# Nanobody replacements against a YmaF family protein

The target is a YmaF family protein from Eubacteriales: MCSEETKGQGRFYPHVHEVLGSTQLTGSCCEAPHNHRFATVTGDAIKRGNNHVHKIEFGTDTFDDHEHSFCGETSPAVFISKTRHVHYIKGYTTTDDGHKHEFRVGTLIDNPIECR

The starting nanobody, numbered sequentially along its chain: QVQLVESGGGLVQAGGSLRLSCAASGFTVSNYFMGWYRQAPGKEREFVAAIIPGTDDTYYADSVKGRFTISRDNAKNTVYLQMNSLKPEDTAVYYCAVIIYPSDDSYEYDFYWGQGTQVTVSS

Co-folded model of the target and the binder:
């Protein structure tokens, strides 16, 4: 579950990132290993000092009658060039069917489409 | 006024090591995102490593992970890139950069580069 971070100022710059990924393989002790896929869009930028983060929330696909979710924040922005940056997220999904999955994912860049 | 001066580049044999330095003035390095980037002839400038203010978390391009280490010396206002196990594909001009966040309601960044320092790795 994600909390809202608005505190009486406007957002520093409105943008979001698409996130596509898969969890790592795991499973319960009596089942073959498996993973789950997820796709989501972050919330707007949240200032953190001289950088920013985004809230991220997703539910995975359903596999073998179960699914997982995650709610948290990205890393601060990692600037890959003058005009583009990404964020990283790693963590564990919620537990369902007796197990959880580790994941590590990077976002797509902050502005993949230019309107001119 | 923001200024970045890279040094420590040179010619080194494959498998060798170099340490690059980025001396900063006009701002305090511990307060801002600092990064190293590189550009080989005929290629776009690419991300190498970054250090985040506060937590000092570090991030690396996959091609250098485990071989390069970014660090910061706050007393000298300097950022370093320790490069170990160098390969010919690491040959490039290396640039230090700082990101200065614009005022509220801006999503654009002020990005400042140094002059760059040449690293050449021979086989």
């Amino acid at each position: 579950m994600c909390s809202e971070e608005t505190k009486g100022q406007g957002r520093f710059y409105p943008h979001v990132h698409e996130v596509l990924g898969s969890t790592q393989l795991t499973g319960s002790c009596c089942e073959a290993p498996h993973n789950h896929r997820f796709a989501t869009v972050t919330g707007d930028a949240i200032k953190r000092g001289n950088n920013h983060v985004h809230k991220i929330e997703f539910g995975t696909d359903t596999f073998d009658d179960h699914e997982h979710s995650f709610c948290g924040e990205t890393s601060p922005a990692v600037f890959i060039s003058k005009t583009r940056h990404v964020h990283y997220i790693k963590g564990y999904t919620t537990t369902d069917d007796g197990h959880k999955h580790e994941f590590r994912v990077g976002t797509l860049i902050d502005n993949p489409i230019e309107c001119r | 006024q923001v200024q970045l001066v890279e040094s420590g580049g040179g010619l080194v044999q494959a498998g060798g090591s170099l340490r690059l330095s980025c001396a900063a003035s006009g701002f305090t390095v511990s307060n801002y995102f600092m990064g190293w980037y590189r550009q080989a002839p005929g290629k776009e400038r690419e991300f190498v490593a970054a250090i985040i203010p506060g937590t000092d978390d570090t991030y690396y391009a996959d091609s250098v992970k485990g071989r390069f280490t970014i660090s910061r010396d706050n007393a000298k206002n300097t950022v370093y890139l320790q490069m170990n196990s160098l390969k010919p594909e690491d040959t490039a001009v290396y640039y230090c950069a700082v990101i200065i966040y614009p005022s509220d309601d801006s999503y654009e960044y002020d990005f400042y580069w140094g002059q760059g320092t040449q690293v050449t790795v021979s086989s």

All structures and outcomes described here are predictions from a structural model and have not been verified by measurement.

## Round 1: S106I and F111T

The starting nanobody is the first template, the best design so far on which replacements are made. In its CDR3, S106 has no steady target contact and F111 rests against target K82. I'd call the pair neutral for predicted binding, and the template stays. The binder docks differently, with I106 grazing target P76 and T111 making no lasting contact. The new pose may offset the loss of the ring.

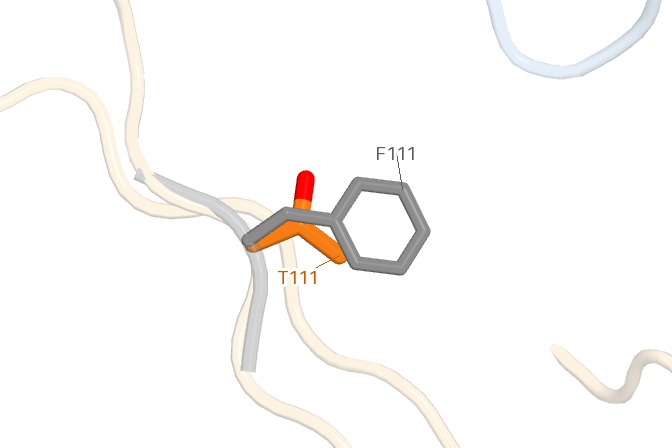
F111T with the old binder laid onto the new pose, old side chain gray and new orange; target residues, blue in other close-ups, are too distant to draw. These views use one predicted model apiece and draw its polar contacts as dashes; the text counts only contacts that most of the models share.

## Round 2: Y59R and Y109L

Binder Y59 in CDR2 lies against target V78 and Y88, and Y109 in CDR3 against target F79. The predicted effect on binding is strongly detrimental. No reliable pose emerges. Both replacements remove rings from a hydrophobic surface, a plausible cost that cannot be assigned to either alone.

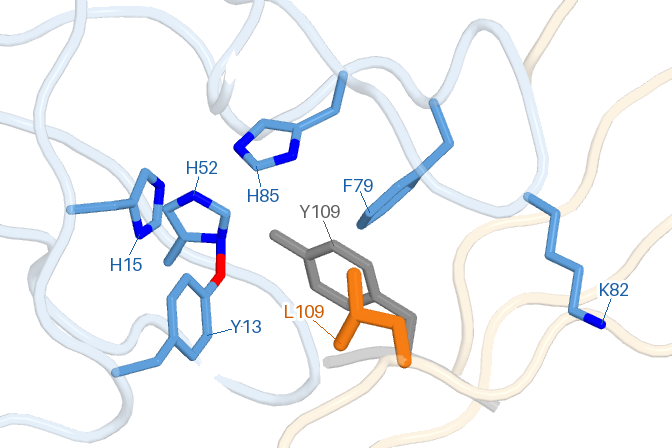
Y109L laid onto the earlier design's pose, near target H52, F79 and K82.

## Round 3: F33D and D105Q

Binder F33 in CDR1 covers target V78 and F79, while D105 in CDR3 has no steady partner. With these replacements, the binder is predicted to fall far below the template. The model cannot place it with confidence. F33D is the likelier cause, since burying a carboxylate against nonpolar side chains is costly.

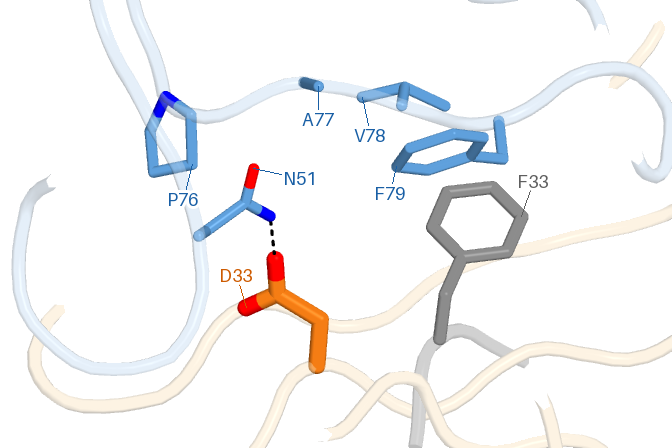
F33D beside target A77, V78 and F79.

## Round 4: F33Y and I52V

Binder F33 sits on target V78 and F79, and I52 in CDR2 touches target P76. F33Y with I52V: a better predicted binder, and the new template. Y33 keeps the ring's packing and adds a hydrogen bond to the backbone of target F79, while the smaller V52 still reaches target P76. The added hydroxyl probably helps by satisfying a backbone group on the target strand, though neither replacement is tested alone.

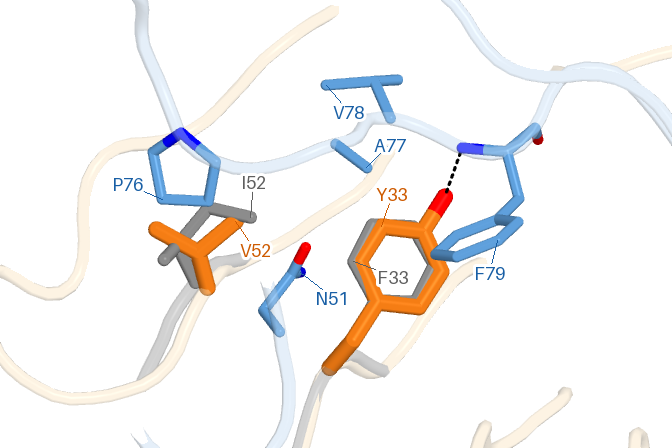
F33Y and I52V near target P76, V78 and F79, with the old binder laid onto the new pose.

## Round 5: Y101F and F111Y

In the template's CDR3, Y101 contacts target F12, K47 and N50, and F111 contacts target K82. I'd call this pair a loser for predicted binding. F101 exchanges target K47 for N51. Y111 adds contacts with target K7, G8 and Q9, including a backbone hydrogen bond to G8, and binder W113 pairs with the backbone of target T6. Binder D104 loses its backbone hydrogen bond to target K47. The losses at K47 may outweigh the gains, but the contacts give no clear explanation.

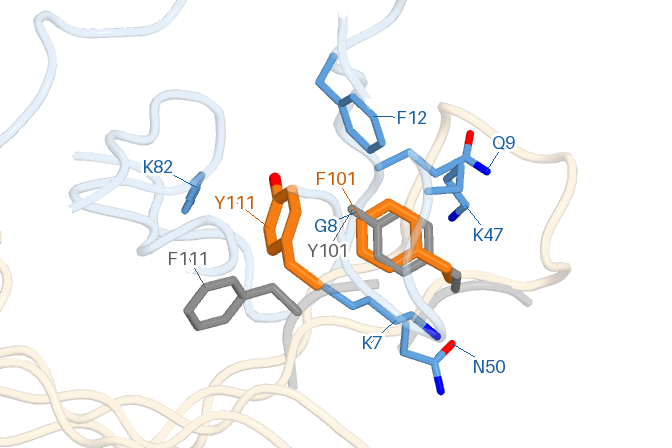
F111Y and Y101F with target G8, F12, K47, N50 and K82.

## Round 6: Y32W and D110P

Binder Y32 in CDR1 leans on target N50, and D110 in CDR3 hydrogen-bonds to target Q9. The computed effect on binding is severely detrimental. There is no dependable pose to inspect. Proline cannot reproduce the aspartate's hydrogen bond and may distort the loop, while tryptophan may be too bulky beside target N50.

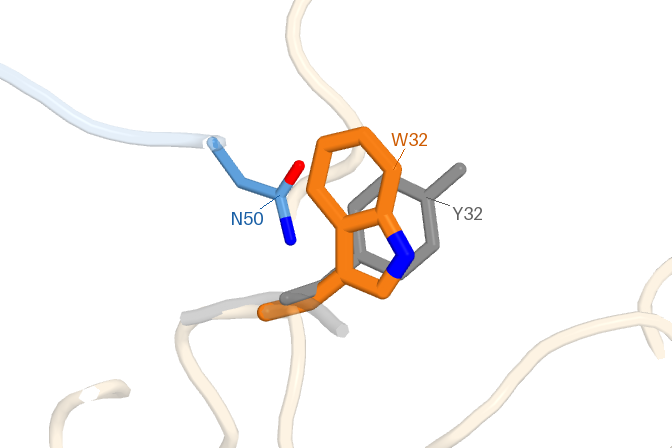
Y32W next to target N50.

## Round 7: Y33E and Y109L

Binder Y33 covers target V78 and F79 and bonds to the F79 backbone. Binder Y109 touches target G10 and F79 and hydrogen-bonds to the backbones of target G10 and K82. With both replacements in place, the binder is expected to underperform the template by a wide margin. Its placement is unresolved. Two rings leave target F79 and a charge arrives, which probably undermines the hydrophobic contact.

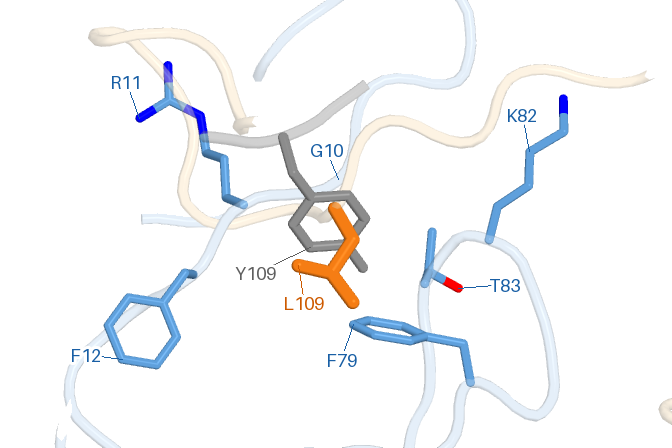
Y109L laid onto the earlier design's pose, near target G10, F79 and K82.

## Round 8: N31D and I99A

Binder N31 in CDR1 hydrogen-bonds through its backbone to target N50, and I99 in CDR3 meets target F79. N31D with I99A: a better binder in the model, carried forward as the template. Both contacts survive. Binder Y101 gains target N51, and D104 forms a salt bridge with target K47 as the backbone bonds from binder S103, D104 and S106 to that lysine disappear. A smaller residue 99 may let CDR3 resettle, or the added negative charge may suit this region.

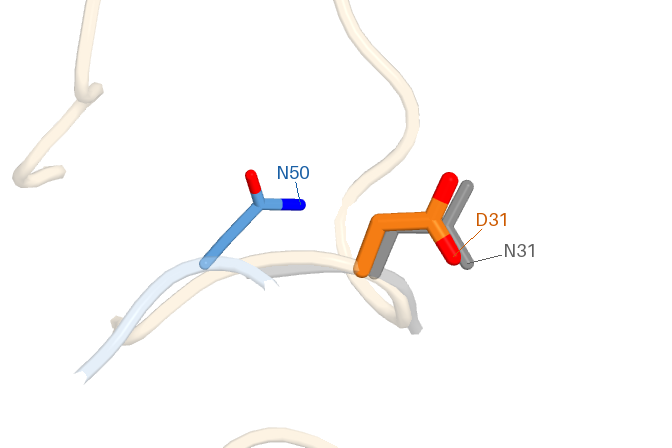
N31D next to target N50.

## Round 9: Y107I and Y109Q

Binder Y107 in CDR3 lies along target F12, Y13 and P14, pairing backbones with F12. Binder Y109 contacts target G10, R11, F12 and F79 and bonds to the G10 and K82 backbones. I'd call the pair neutral for modelled binding, so the template stays. I107 retains target F12 and Y13, Q109 retains only target F79, and the hydrogen bonds at both positions vanish. This suggests that those bonds contribute little.

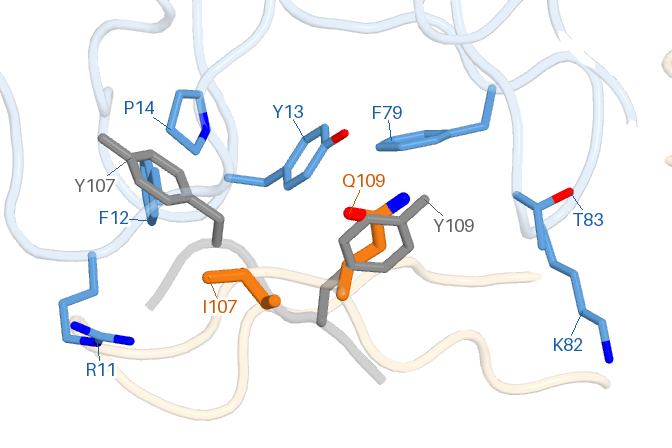
Y109Q and Y107I with target F12, Y13, P14 and F79.

## Round 10: A99D and Y109F

Binder A99 and Y109 both touch target F79, and Y109 also engages target G10 through F12 and the K82 backbone. The effect on predicted binding is heavily detrimental. The model finds no convincing pose. Because position 109 sheds its hydrogen bonds without evident cost in round 9, suspicion falls on the charge that A99D places beside target F79.

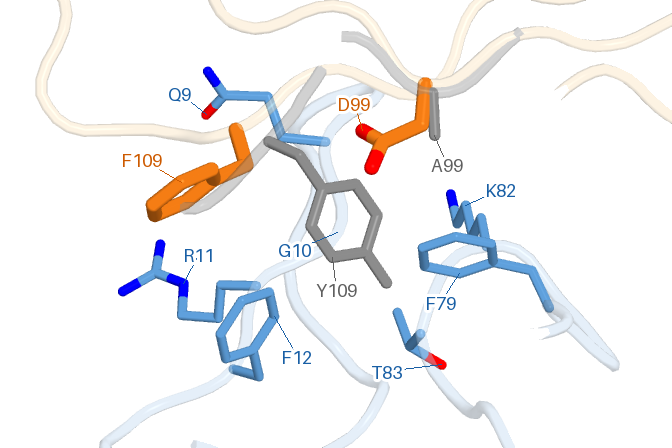
Y109F and A99D laid onto the earlier design's pose, near target G10, F79 and K82.

## Round 11: Y107F and E108T

Binder Y107 runs along target F12 through P14, and its neighbor E108 rests on target R11. With these replacements, the binder roughly matches the template in predicted binding and is not adopted. F107 keeps target F12 and Y13 and the backbone pairing, while T108 only brushes target G10 and R11. Neither the hydroxyl nor the acid appears essential in this pose.

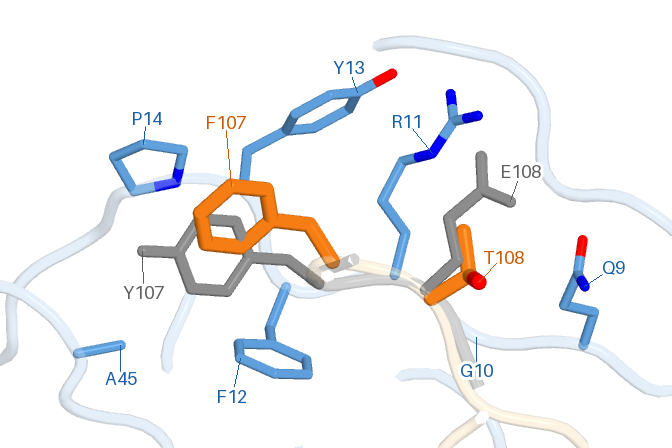
Y107F and E108T with target G10, R11, F12 and Y13.

## Round 12: Y33Q and V52N

Binder Y33 packs against target V78 and F79 and bonds to the F79 backbone, while V52 touches target P76. Y33Q with V52N: a worse predicted binder. Q33 hydrogen-bonds to the backbones of target A77 and F79 but loses the packing. N52 still meets target P76, and the salt bridge from binder D104 to target K47 is lost. Hydrogen bonds seem a poor substitute for the ring, although V52N may share the blame.

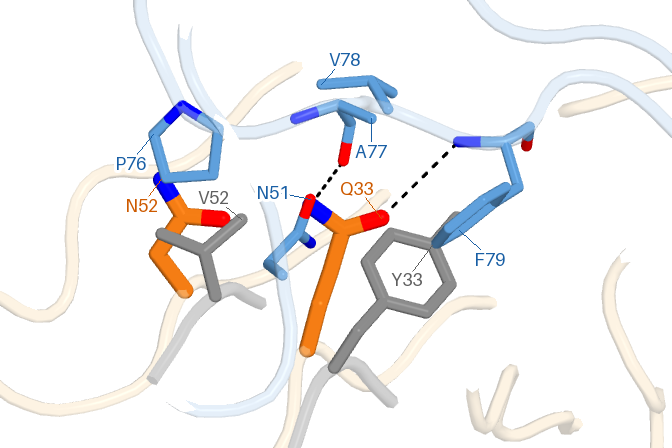
Y33Q and V52N with target P76, A77, V78 and F79.

## Round 13: Y109Q and D110Y

Binder Y109 spans target G10 through F12, F79 and the K82 backbone, and D110 bonds to target Q9. I'd call this pair a heavy loser for predicted binding. Q109 keeps only target F79, Y110 finds no stable partner, and binder D104 loses its salt bridge to target K47. Y109Q is tolerated in round 9, so D110Y or the combination is the likelier problem.

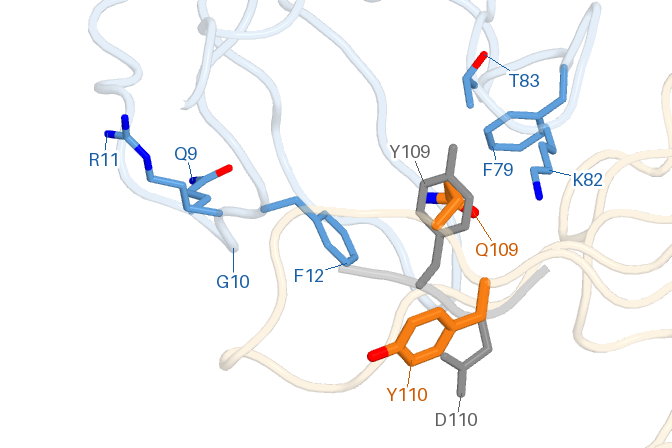
Y109Q and D110Y with target Q9, G10, F79 and K82.

## Round 14: Y101F and F111S

Binder Y101 contacts target F12, N50 and N51 and hydrogen-bonds to target H52, while F111 lies on target F79 and K82. The modelled effect on binding is strongly detrimental. No trustworthy pose results. Phenylalanine lacks the hydroxyl for bonding to target H52, and serine is probably too small to cover target F79. Either loss could contribute.

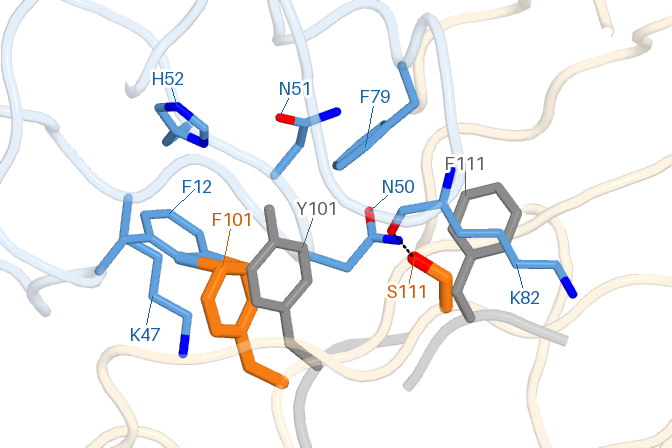
Y101F and F111S with target N50, H52, F79 and K82.

## Round 15: Y33R and F111Y

Binder Y33 and F111 share target F79, and also touch target V78 and K82, respectively. With both replaced, the binder is predicted to underperform the template badly. It cannot be docked reliably. Alongside the acidic variants at position 33, this suggests that the site disfavors charge of either sign, though F111Y may also cost something.

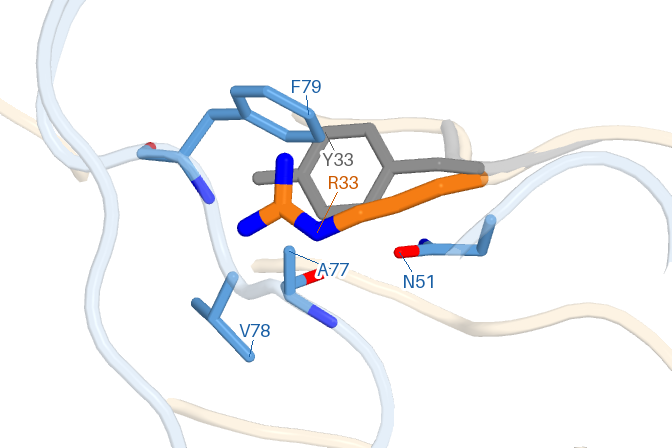
Y33R laid onto the earlier design's pose, near target V78 and F79.

## Round 16: S30R and Y101G

Binder S30 in CDR1 has no steady target contact, whereas Y101 touches target F12, N50 and N51 and bonds to target H52. S30R with Y101G: a better predicted binder, which becomes the template. R30 remains unengaged, and G101 only skims target G49, N50 and N51. The pose shifts, bringing binder P102 against target K47, N50 and N51 and taking binder Y107 off target Y13. Glycine probably gives CDR3 the room or flexibility to reseat, although an indirect effect of R30 is possible.

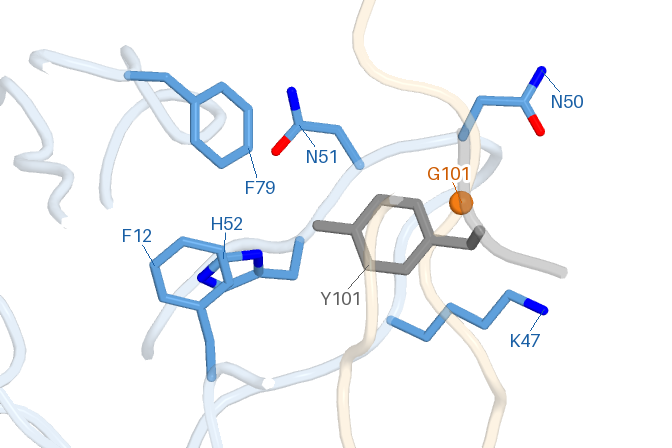
Y101G with target K47, N50, N51 and H52.

## Round 17: G101N and F111Y

Binder G101 lightly touches target G49 through N51, and F111 rests on target F79 and K82. I'd call the pair a loser for predicted binding, by a large margin. The model settles on no credible pose. A side chain at 101 may crowd the reseated loop, but every variant containing F111Y also fares worse, so the cause remains open.

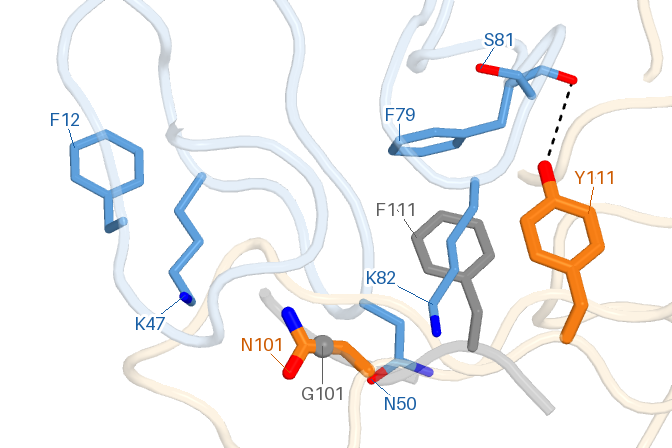
F111Y and G101N with target K47, N50, F79 and K82.

## The final design

The best design comes from round 16 and carries S30R, N31D, F33Y, I52V, I99A and Y101G. It is predicted to bind far better than the starting nanobody, with moderate confidence in the modelled interface.

Final sequence: QVQLVESGGGLVQAGGSLRLSCAASGFTVRDYYMGWYRQAPGKEREFVAAIVPGTDDTYYADSVKGRFTISRDNAKNTVYLQMNSLKPEDTAVYYCAVAIGPSDDSYEYDFYWGQGTQVTVSS

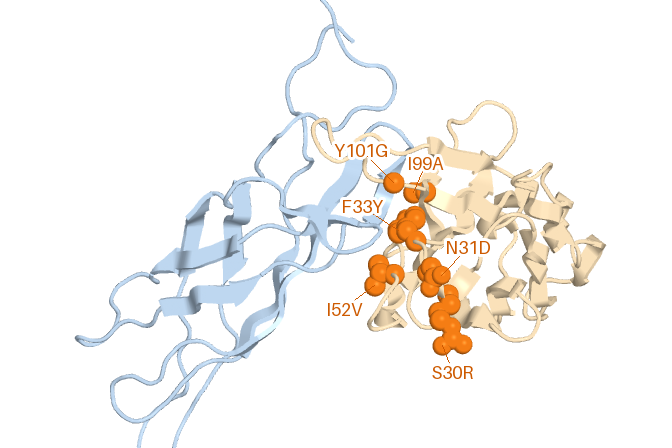
The whole final complex, with the target pale blue, the binder pale orange and side chains that differ from the start as orange spheres.

## What the target wants from a binder

The predictions favor hydrophobic, largely aromatic cover over the target strand V78, F79 and I80. Tyrosine suits binder position 33, combining packing with a hydrogen bond to the target F79 backbone. Binder A99, Y109 and F111 also surround F79, while V52 meets target P76, so small nonpolar residues suffice at 52 and 99. Binder Y59 covers target S75, V78 and Y88. Framework Y37 and F47 engage the strand too, but are never varied.

Around target K47, N50 and N51, the predictions favor glycine at binder position 101, proline at 102 for packing and an acid at 104 for the salt bridge. Binder Y32 and the D31 backbone hold target N50. In the final pose, binder Y107 contacts target A45, K47 and H52, and Y109 hydrogen-bonds to target H52, so the earlier tolerance at these two positions may no longer apply.

The predictions disfavor charged residues or glutamine at binder position 33, an acid at 99, proline or tyrosine at 110, and tyrosine at 111. Each preference is inferred from paired replacements, and added contacts alone do not ensure better predicted binding.